The target is a DUF2794 domain-containing protein from Alphaproteobacteria. Its binding site spans a helical surface, the neighbouring strands and a few loops, and mixes charged side chains with hydrophobic ones.

Target sequence: MNVVMLHQRQDARLERFELQTLLGIYGQMVARGVWKDYALNMTGQEARFAVFRKFGEAPQFSIVKNPKLAKRQGAWALLNQEGLVLKRAHDFHIIAKHLRQQGERLEKRRRA

The starting design is a helical minibinder of 73 residues: MMTEEERIEEYARRIAARIRRNRRGIPPSDESDEFLSEAIEADVEPAAFQIDPSGDPAIKARLRELVDEILAQ

The predicted pose of the binder on its target:
């Protein structure tokens, strides 16, 4: 009997509230002229939400949910355009806050 | 100089293209249609305010209608 297989969920999917939050942040930054596009991918062991400054460029930032890392460094990571981890967190709201802060920082630079 | 309707059409085409691309990244499921509908609304709302900052609900409704029409093709 395979007891271990009965309880483990390994879906790398964004929950509705997570997606709504990320899309809300994206929409605010679109309205303020910071980002022009986003991409969503949940077809692997990671779920990804990426925002773009311009079409055809690499994502300016990516949010990655990896359930395999939940019990270690945290399931959530914020990546920059080079794919470097800027922030890792266990709590989704922390990673969402950091994405919003990056957008606001970029907006302030344009206004200055 | 673009008219209001031309701006609505331009935003609608851009939103529809994004939704089509992102649809391929979402596995089919009973929840997928709601997920996509929420994604469309999340794109439509800020675009409608960019077109008309006063928040006229007719602009948002027209934009959503065009997006849905394009996606049905």
């Amino acid at each position: 009997m395979n007891v271990v297989m009965l309880h483990q969920r390994q879906d790398a999917r964004l929950e509705r509230f997570e997606l709504q939050t990320l899309l809300g942040i994206y929409g605010q930054m679109v309205a303020r002229g910071v980002w022009k596009d986003y991409a969503l991918n949940m077809t692997g062991q990671e779920a990804r939400f990426a925002v773009f400054r311009k079409f055809g460029e690499a994502p300016q930032f990516s949010i990655v949910k990896n359930p395999k890392l939940a019990k270690r460094q945290g399931a959530w990571a914020l990546l920059n355009q080079e794919g470097l981890v800027l922030k890792r967190a266990h709590d989704f709201h922390i990673i969402a806050k950091h994405l919003r802060q990056q957008g606001e920082r970029l907006e302030k630079r344009r206004r200055a | 100089m673009m008219t209001e309707e031309e701006r609505i059409e331009e935003y609608a085409r851009r939103i529809a293209a994004r939704i089509r691309r992102n649809r391929r990244g979402i596995p089919p499921s009973d929840e997928s249609d709601e997920f996509l509908s929420e994604a469309i609304e999340a794109d439509v709302e800020p675009a409608a305010f960019q077109i008309d900052p006063s928040g006229d609900p007719a602009i948002k409704a027209r934009l959503r209608e065009l997006v849905d029409e394009i996606l049905a093709q």

The binder's first helix lies along the target strand around Asp37 and Tyr38, while its second faces the target's helical surface from Arg16 to Ala31. Each step makes mutations in the best design so far and is judged against it. All structures and effects here come from comparing computer predictions of the complex, and none has been measured.

## Step 1: Positions 21 and 38

The first mutations are arginine 21 to phenylalanine and glutamate 38 to tryptophan. Binder Arg21 forms a salt bridge with target Asp37 and a hydrogen bond to the Tyr38 backbone, while binder Glu38 pairs with target Arg16 and bonds to Gln20.

Predicted binding is far weaker, with no reliable placement of the binder. Trading two polar anchors for bulky rings probably costs too much, though their shares cannot be separated.

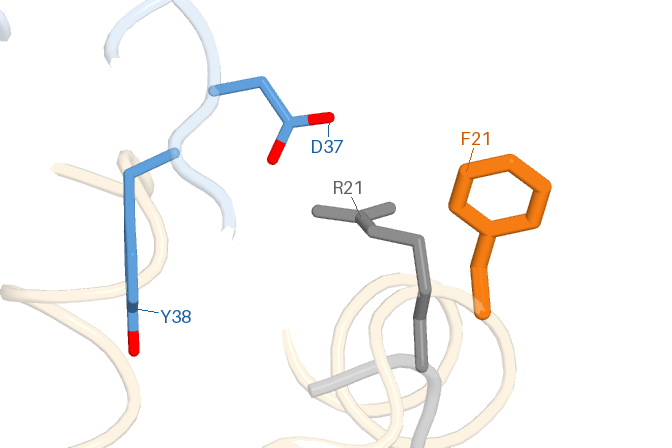
Arginine 21 to phenylalanine, overlaid on the earlier pose, with the old side chain gray, the new one orange, and target Asp37 and Tyr38 blue. Dashes in these pictures mark polar contacts in a single prediction; the text goes by what most predictions agree on, which may be fewer bonds.

## Step 2: Positions 31 and 38

This step changes glutamate 31 to aspartate and glutamate 38 to histidine. The glutamates form salt bridges with target Arg13 and Arg16, respectively.

The variant ranks about the same and is not kept. Binder Asp31 reaches both arginines, and His38 retains the hydrogen bond to target Gln20, so one position may compensate for the other.

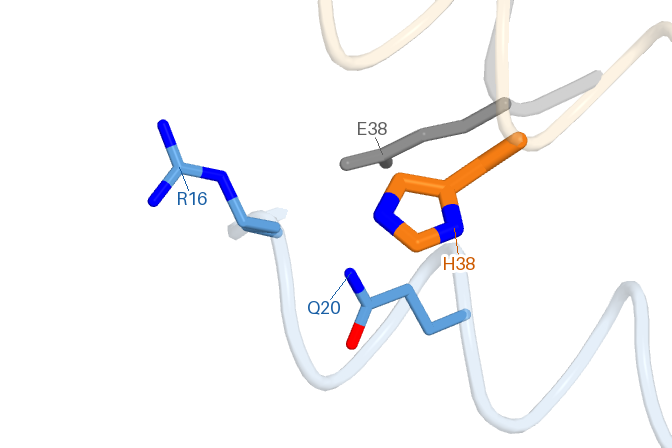
Glutamate 38 to histidine, beside target Arg16 and Gln20.

## Step 3: Position 18

The single mutation is arginine 18 to glutamate. The arginine bonds to the backbone of target Lys36, rests against Asp37 and Tyr38, and forms a salt bridge with Asp37.

The change is expected to hurt badly, leaving no dependable model of the complex. A negative charge facing target Asp37 likely turns attraction into repulsion.

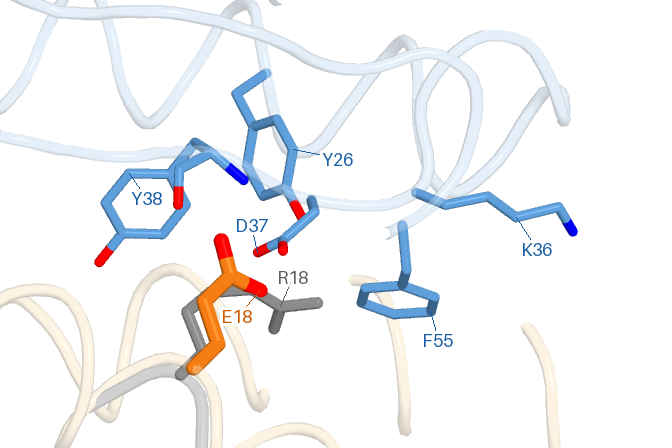
Arginine 18 to glutamate, overlaid on the earlier pose near target Lys36, Asp37 and Tyr38.

## Step 4: Positions 14 and 38

Next come arginine 14 to isoleucine and glutamate 38 to isoleucine. The arginine only grazes target Phe55, whereas the glutamate holds Arg16 and Gln20.

This design ranks far lower, and its placement is uncertain. Losing the glutamate's polar contacts is a plausible cause, but the pair does not isolate it.

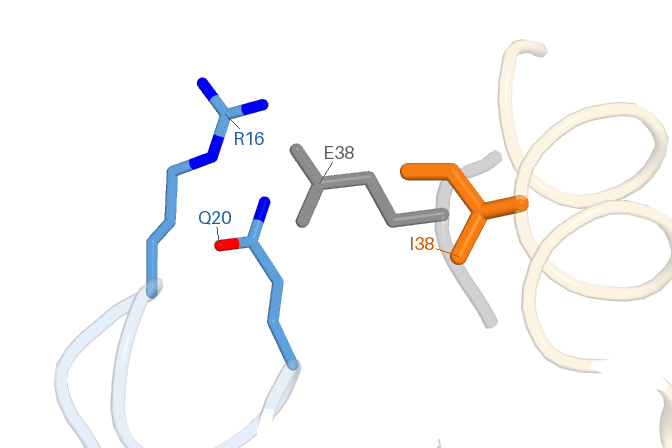
Glutamate 38 to isoleucine, overlaid on the earlier pose near target Arg16 and Gln20.

## Step 5: Position 35

Changing phenylalanine 35 to tryptophan enlarges a ring that sits against target Leu19 and Leu40.

Predicted binding is essentially unchanged, so the starting design stays. Tryptophan touches the same leucines, apparently adding little. Elsewhere, binder Asp43 gains a hydrogen bond to target Tyr26, while binder Gln50 loses one to the target's Ala31 backbone.

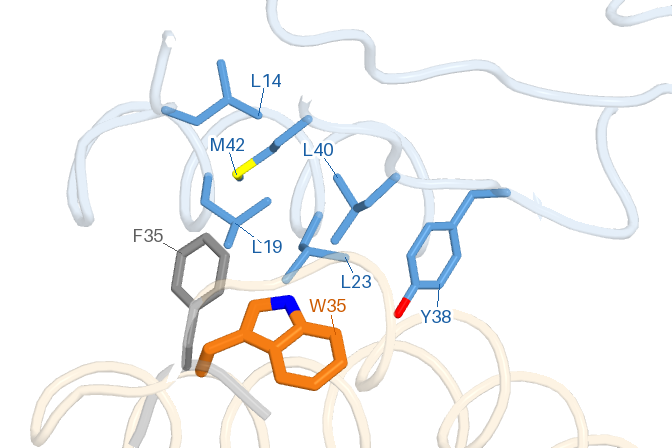
Phenylalanine 35 to tryptophan, among target Leu14, Leu19, Leu40 and Met42.

## Step 6: Positions 26 and 35

The mutations are isoleucine 26 to asparagine and phenylalanine 35 to arginine. The isoleucine, in a loop, touches target Leu40 and Met42, and the phenylalanine touches Leu19 and Leu40.

The variant is predicted to bind worse and has no well-defined position on the target. Polar side chains probably suit this hydrophobic patch poorly.

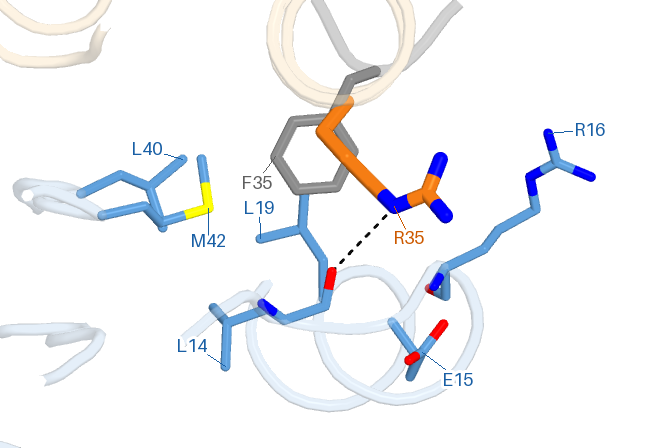
Phenylalanine 35 to arginine, near target Arg16, Leu19, Leu40 and Met42.

## Step 7: Positions 39 and 46

In the second helix, alanine 39 to tyrosine accompanies proline 46 to tyrosine. The alanine brushes target Leu23 and Tyr38, and the proline lies against Gly27 and Ala31.

Together they are expected to hurt, and the new contacts cannot be trusted. One possibility is that a tyrosine finds too little room where the alanine sits.

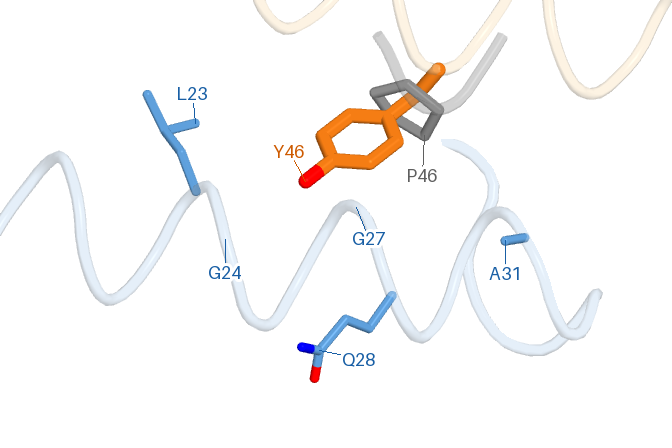
Proline 46 to tyrosine, near target Leu23, Gly27 and Ala31.

## Step 8: Positions 35 and 69

This step combines phenylalanine 35 to leucine with glutamate 69 to glutamine. The ring contacts target Leu19 and Leu40, while the glutamate, in the third helix, has no lasting contact with the target.

Predicted binding is weaker, without a convincing docked arrangement. Leucine may fill the patch less well in this design, although an indirect effect from position 69 is also possible.

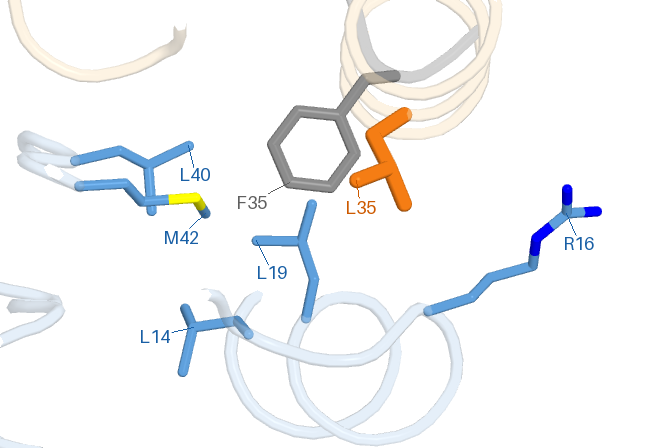
Phenylalanine 35 to leucine, near target Leu19, Leu40 and Met42.

## Step 9: Position 26

The mutation isoleucine 26 to methionine alters the loop residue resting on target Leu40 and Met42.

The variant ranks higher and becomes the best design so far. Binder Met26 lies against target Met42, and binder Asn22 now contacts target Leu40 more closely. An unbranched, flexible side chain may let the loop settle while preserving its hydrophobic character.

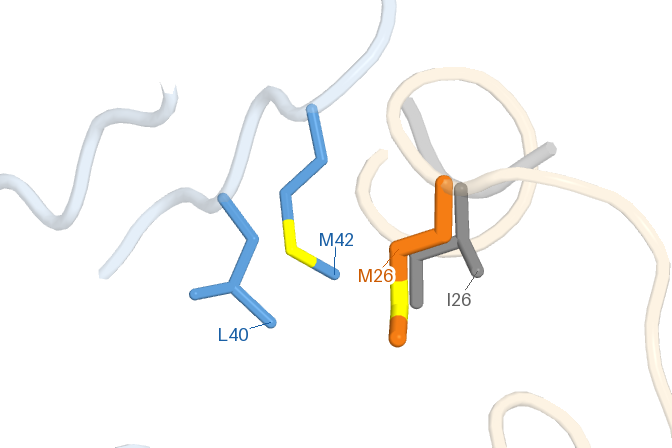
Isoleucine 26 to methionine, beside target Leu40 and Met42.

## Step 10: Positions 31 and 38

With binder Met26 carried forward, the mutations are glutamate 31 to tryptophan and glutamate 38 to arginine. The first glutamate now only skims target Arg13, while the second still bonds to Arg16 and Gln20.

The design is predicted to bind far worse, and no reliable complex emerges. The new arginine likely repels target Arg16, though the tryptophan may contribute.

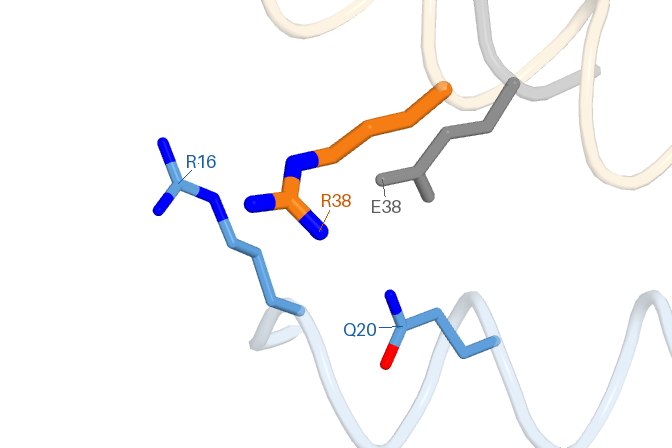
Glutamate 38 to arginine, beside target Arg16 and Gln20.

## Step 11: Position 34

Changing glutamate 34 to glutamine neutralizes a side chain that forms a salt bridge with target Arg16.

The ranking hardly moves, and the mutation is not retained. The glutamine makes no persistent contact, and binder Asn22 loses a hydrogen bond to target Tyr38. The salt bridge seems dispensable, perhaps because binder Glu38 also pairs with that arginine.

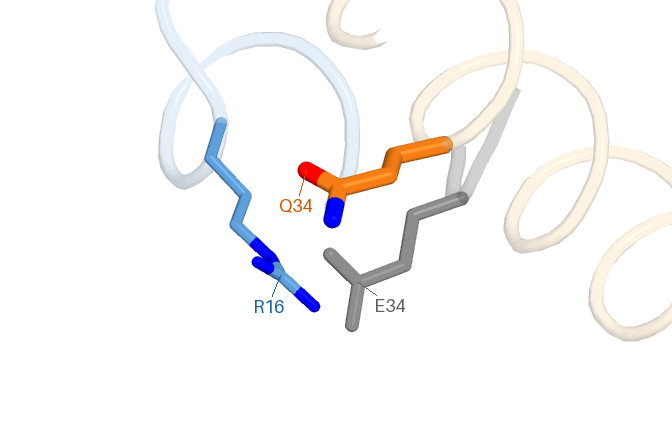
Glutamate 34 to glutamine, near target Arg16.

## Step 12: Positions 24 and 39

Here arginine 24 to phenylalanine joins alanine 39 to threonine. The arginine lightly touches target Thr43, as the alanine does Leu23 and Tyr38.

The pair ranks lower. Both new residues make only glancing contacts. Binder Asp43 and Phe49 gain packing, but binder Arg18, Asn22 and Gly25 lose hydrogen bonds to target Lys36, Tyr38 and Met42, respectively. This suggests that the first helix shifts away from the strand.

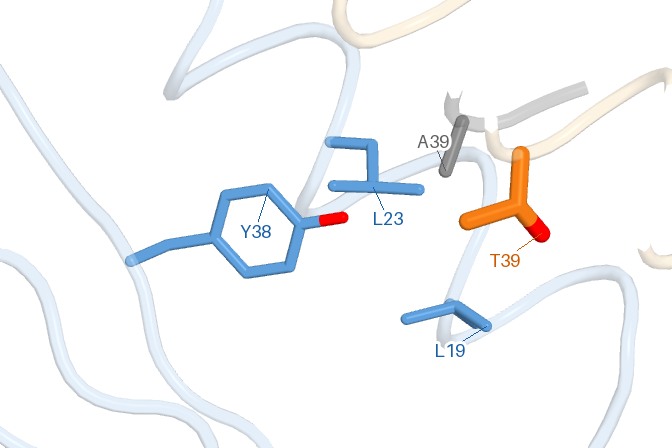
Alanine 39 to threonine, near target Leu19, Leu23 and Tyr38.

## Step 13: Positions 46 and 56

The mutations are proline 46 to isoleucine and aspartate 56 to proline. Binder Pro46 currently rests on target Val30, while the aspartate sits in a loop without a steady partner on the target.

Predicted binding is much stronger, and both mutations are carried forward. The isoleucine covers target Tyr26, Gly27 and Val30. Binder Ser32 gains a hydrogen bond to target Arg13, and binder Phe35 reaches target Leu14 and Met42, although binder Arg18 and Asn22 lose some strand contacts.

Isoleucine probably fills the space over the glycine better than proline does. The new loop proline may also help by stiffening the binder.

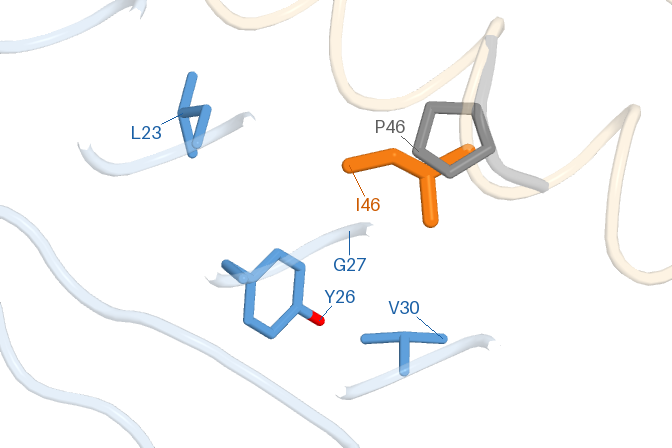
Proline 46 to isoleucine, with the old binder overlaid on the new pose near target Tyr26, Gly27 and Val30.

## Step 14: Position 50

This step changes glutamine 50 to valine, at a position that leans on target Val30.

The mutation is expected to hurt and is dropped. Valine scarcely reaches that residue, presumably because it is too short.

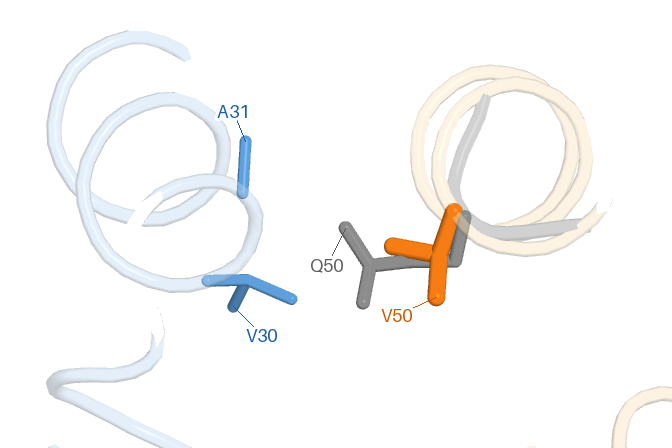
Glutamine 50 to valine, near target Val30 and Ala31.

## Step 15: Positions 14 and 35

Now arginine 14 to isoleucine is paired with phenylalanine 35 to leucine. The arginine lies against target Phe55, and the ring against Leu14, Arg16, Leu19 and Met42.

The variant is predicted to bind better and becomes the best design so far. The isoleucine keeps the contact with target Phe55, and the leucine keeps all the ring's partners except Leu14. Binder Arg18 regains its contacts with target Lys36 and Asp37. In the binder's loop, Pro27 meets target Met42, while Met26 gives up a contact it had recovered with target Leu40.

Both mutations appear in lower-ranking pairs in steps 4 and 8, so their effects likely depend on the surrounding sequence. Neither can take the credit alone.

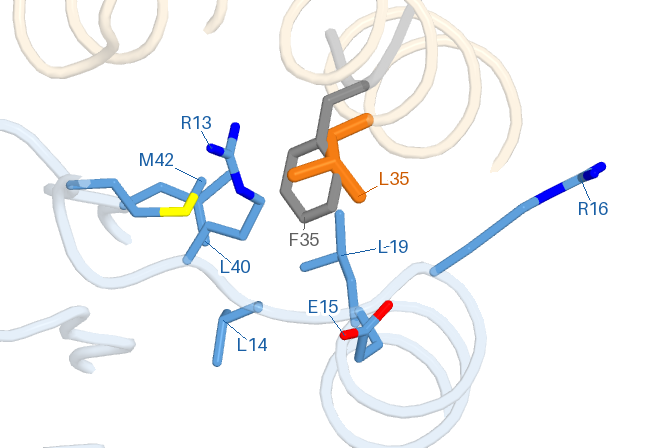
Phenylalanine 35 to leucine, among target Leu14, Arg16, Leu19 and Met42.

## Step 16: Positions 22 and 35

The mutations are asparagine 22 to methionine and leucine 35 to arginine. The asparagine touches target Leu40 and bonds to its backbone, while the leucine contacts Arg16, Leu19 and Met42.

The design ranks far lower and cannot be placed reliably. Methionine cannot reproduce the backbone bond, and arginine brings charge to a hydrophobic patch beside target Arg16, so either could be responsible.

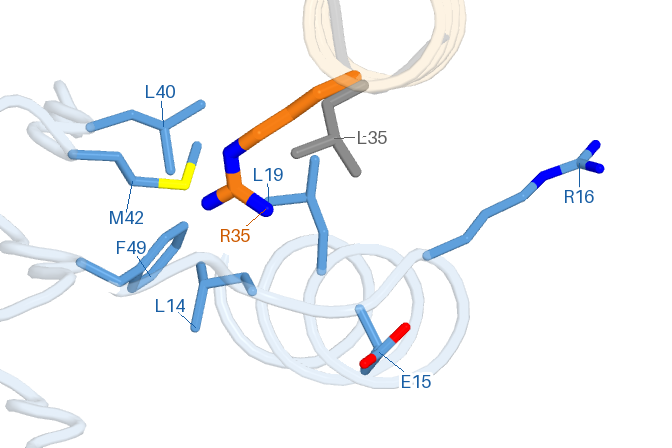
Leucine 35 to arginine, overlaid on the earlier pose near target Arg16, Leu19 and Met42.

## Step 17: Positions 38 and 46

This step combines glutamate 38 to methionine with isoleucine 46 to tyrosine. The glutamate bonds to target Arg16 and Gln20, and the isoleucine covers Tyr26, Gly27 and Val30.

Predicted binding is about the same, so neither is kept. The methionine lies along target Arg16, Leu19 and Gln20. The tyrosine touches target Leu23, Tyr26 and Gly27 and bonds to the Leu23 backbone, while binder Glu31 gains a salt bridge with target Arg13. These contacts may offset the lost polar bonds.

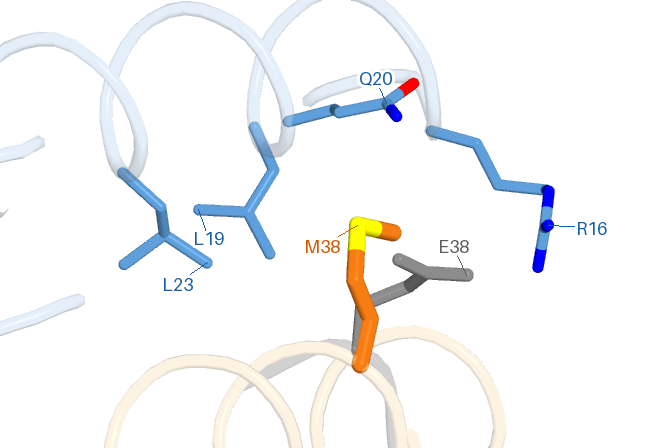
Glutamate 38 to methionine, near target Arg16, Leu19, Gln20 and Leu23.

## What the target wants from a binder

The best design overall comes from step 15 and ranks far higher than the start. It carries arginine 14 to isoleucine, isoleucine 26 to methionine, phenylalanine 35 to leucine, proline 46 to isoleucine and aspartate 56 to proline.

Final sequence: MMTEEERIEEYARIIAARIRRNRRGMPPSDESDELLSEAIEADVEIAAFQIDPSGPPAIKARLRELVDEILAQ

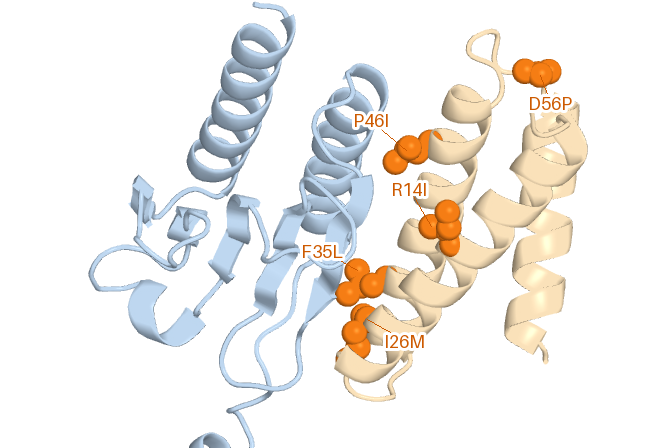
The final complex, with the target pale blue, the binder pale orange and the mutated side chains as orange spheres.

Along the target strand, the predictions favor polar partners: binder Arg18 and Arg21 for target Asp37 and the nearby backbone, and binder Asn22 and Gly25 for further backbone hydrogen bonds. Around target Leu19, Leu40 and Met42, they favor hydrophobic side chains, with methionine at binder position 26 and leucine or an aromatic ring at 35, depending on context.

On the helical surface, the favored design places isoleucine at binder position 46 over target Gly27, keeps the reach of glutamine at 50 and leaves alanine at 39. Glutamate at 38 suits target Arg16 and Gln20, although histidine and methionine are each tolerated alongside a second mutation.

The predictions argue most directly against reversing the charge at binder position 18 or shortening position 50 to valine. With less certainty, because the mutations come in pairs, they also discourage arginine at 35 or 38, tryptophan or isoleucine at 38, larger residues at 39, and hydrophobic replacements at 21 and 22.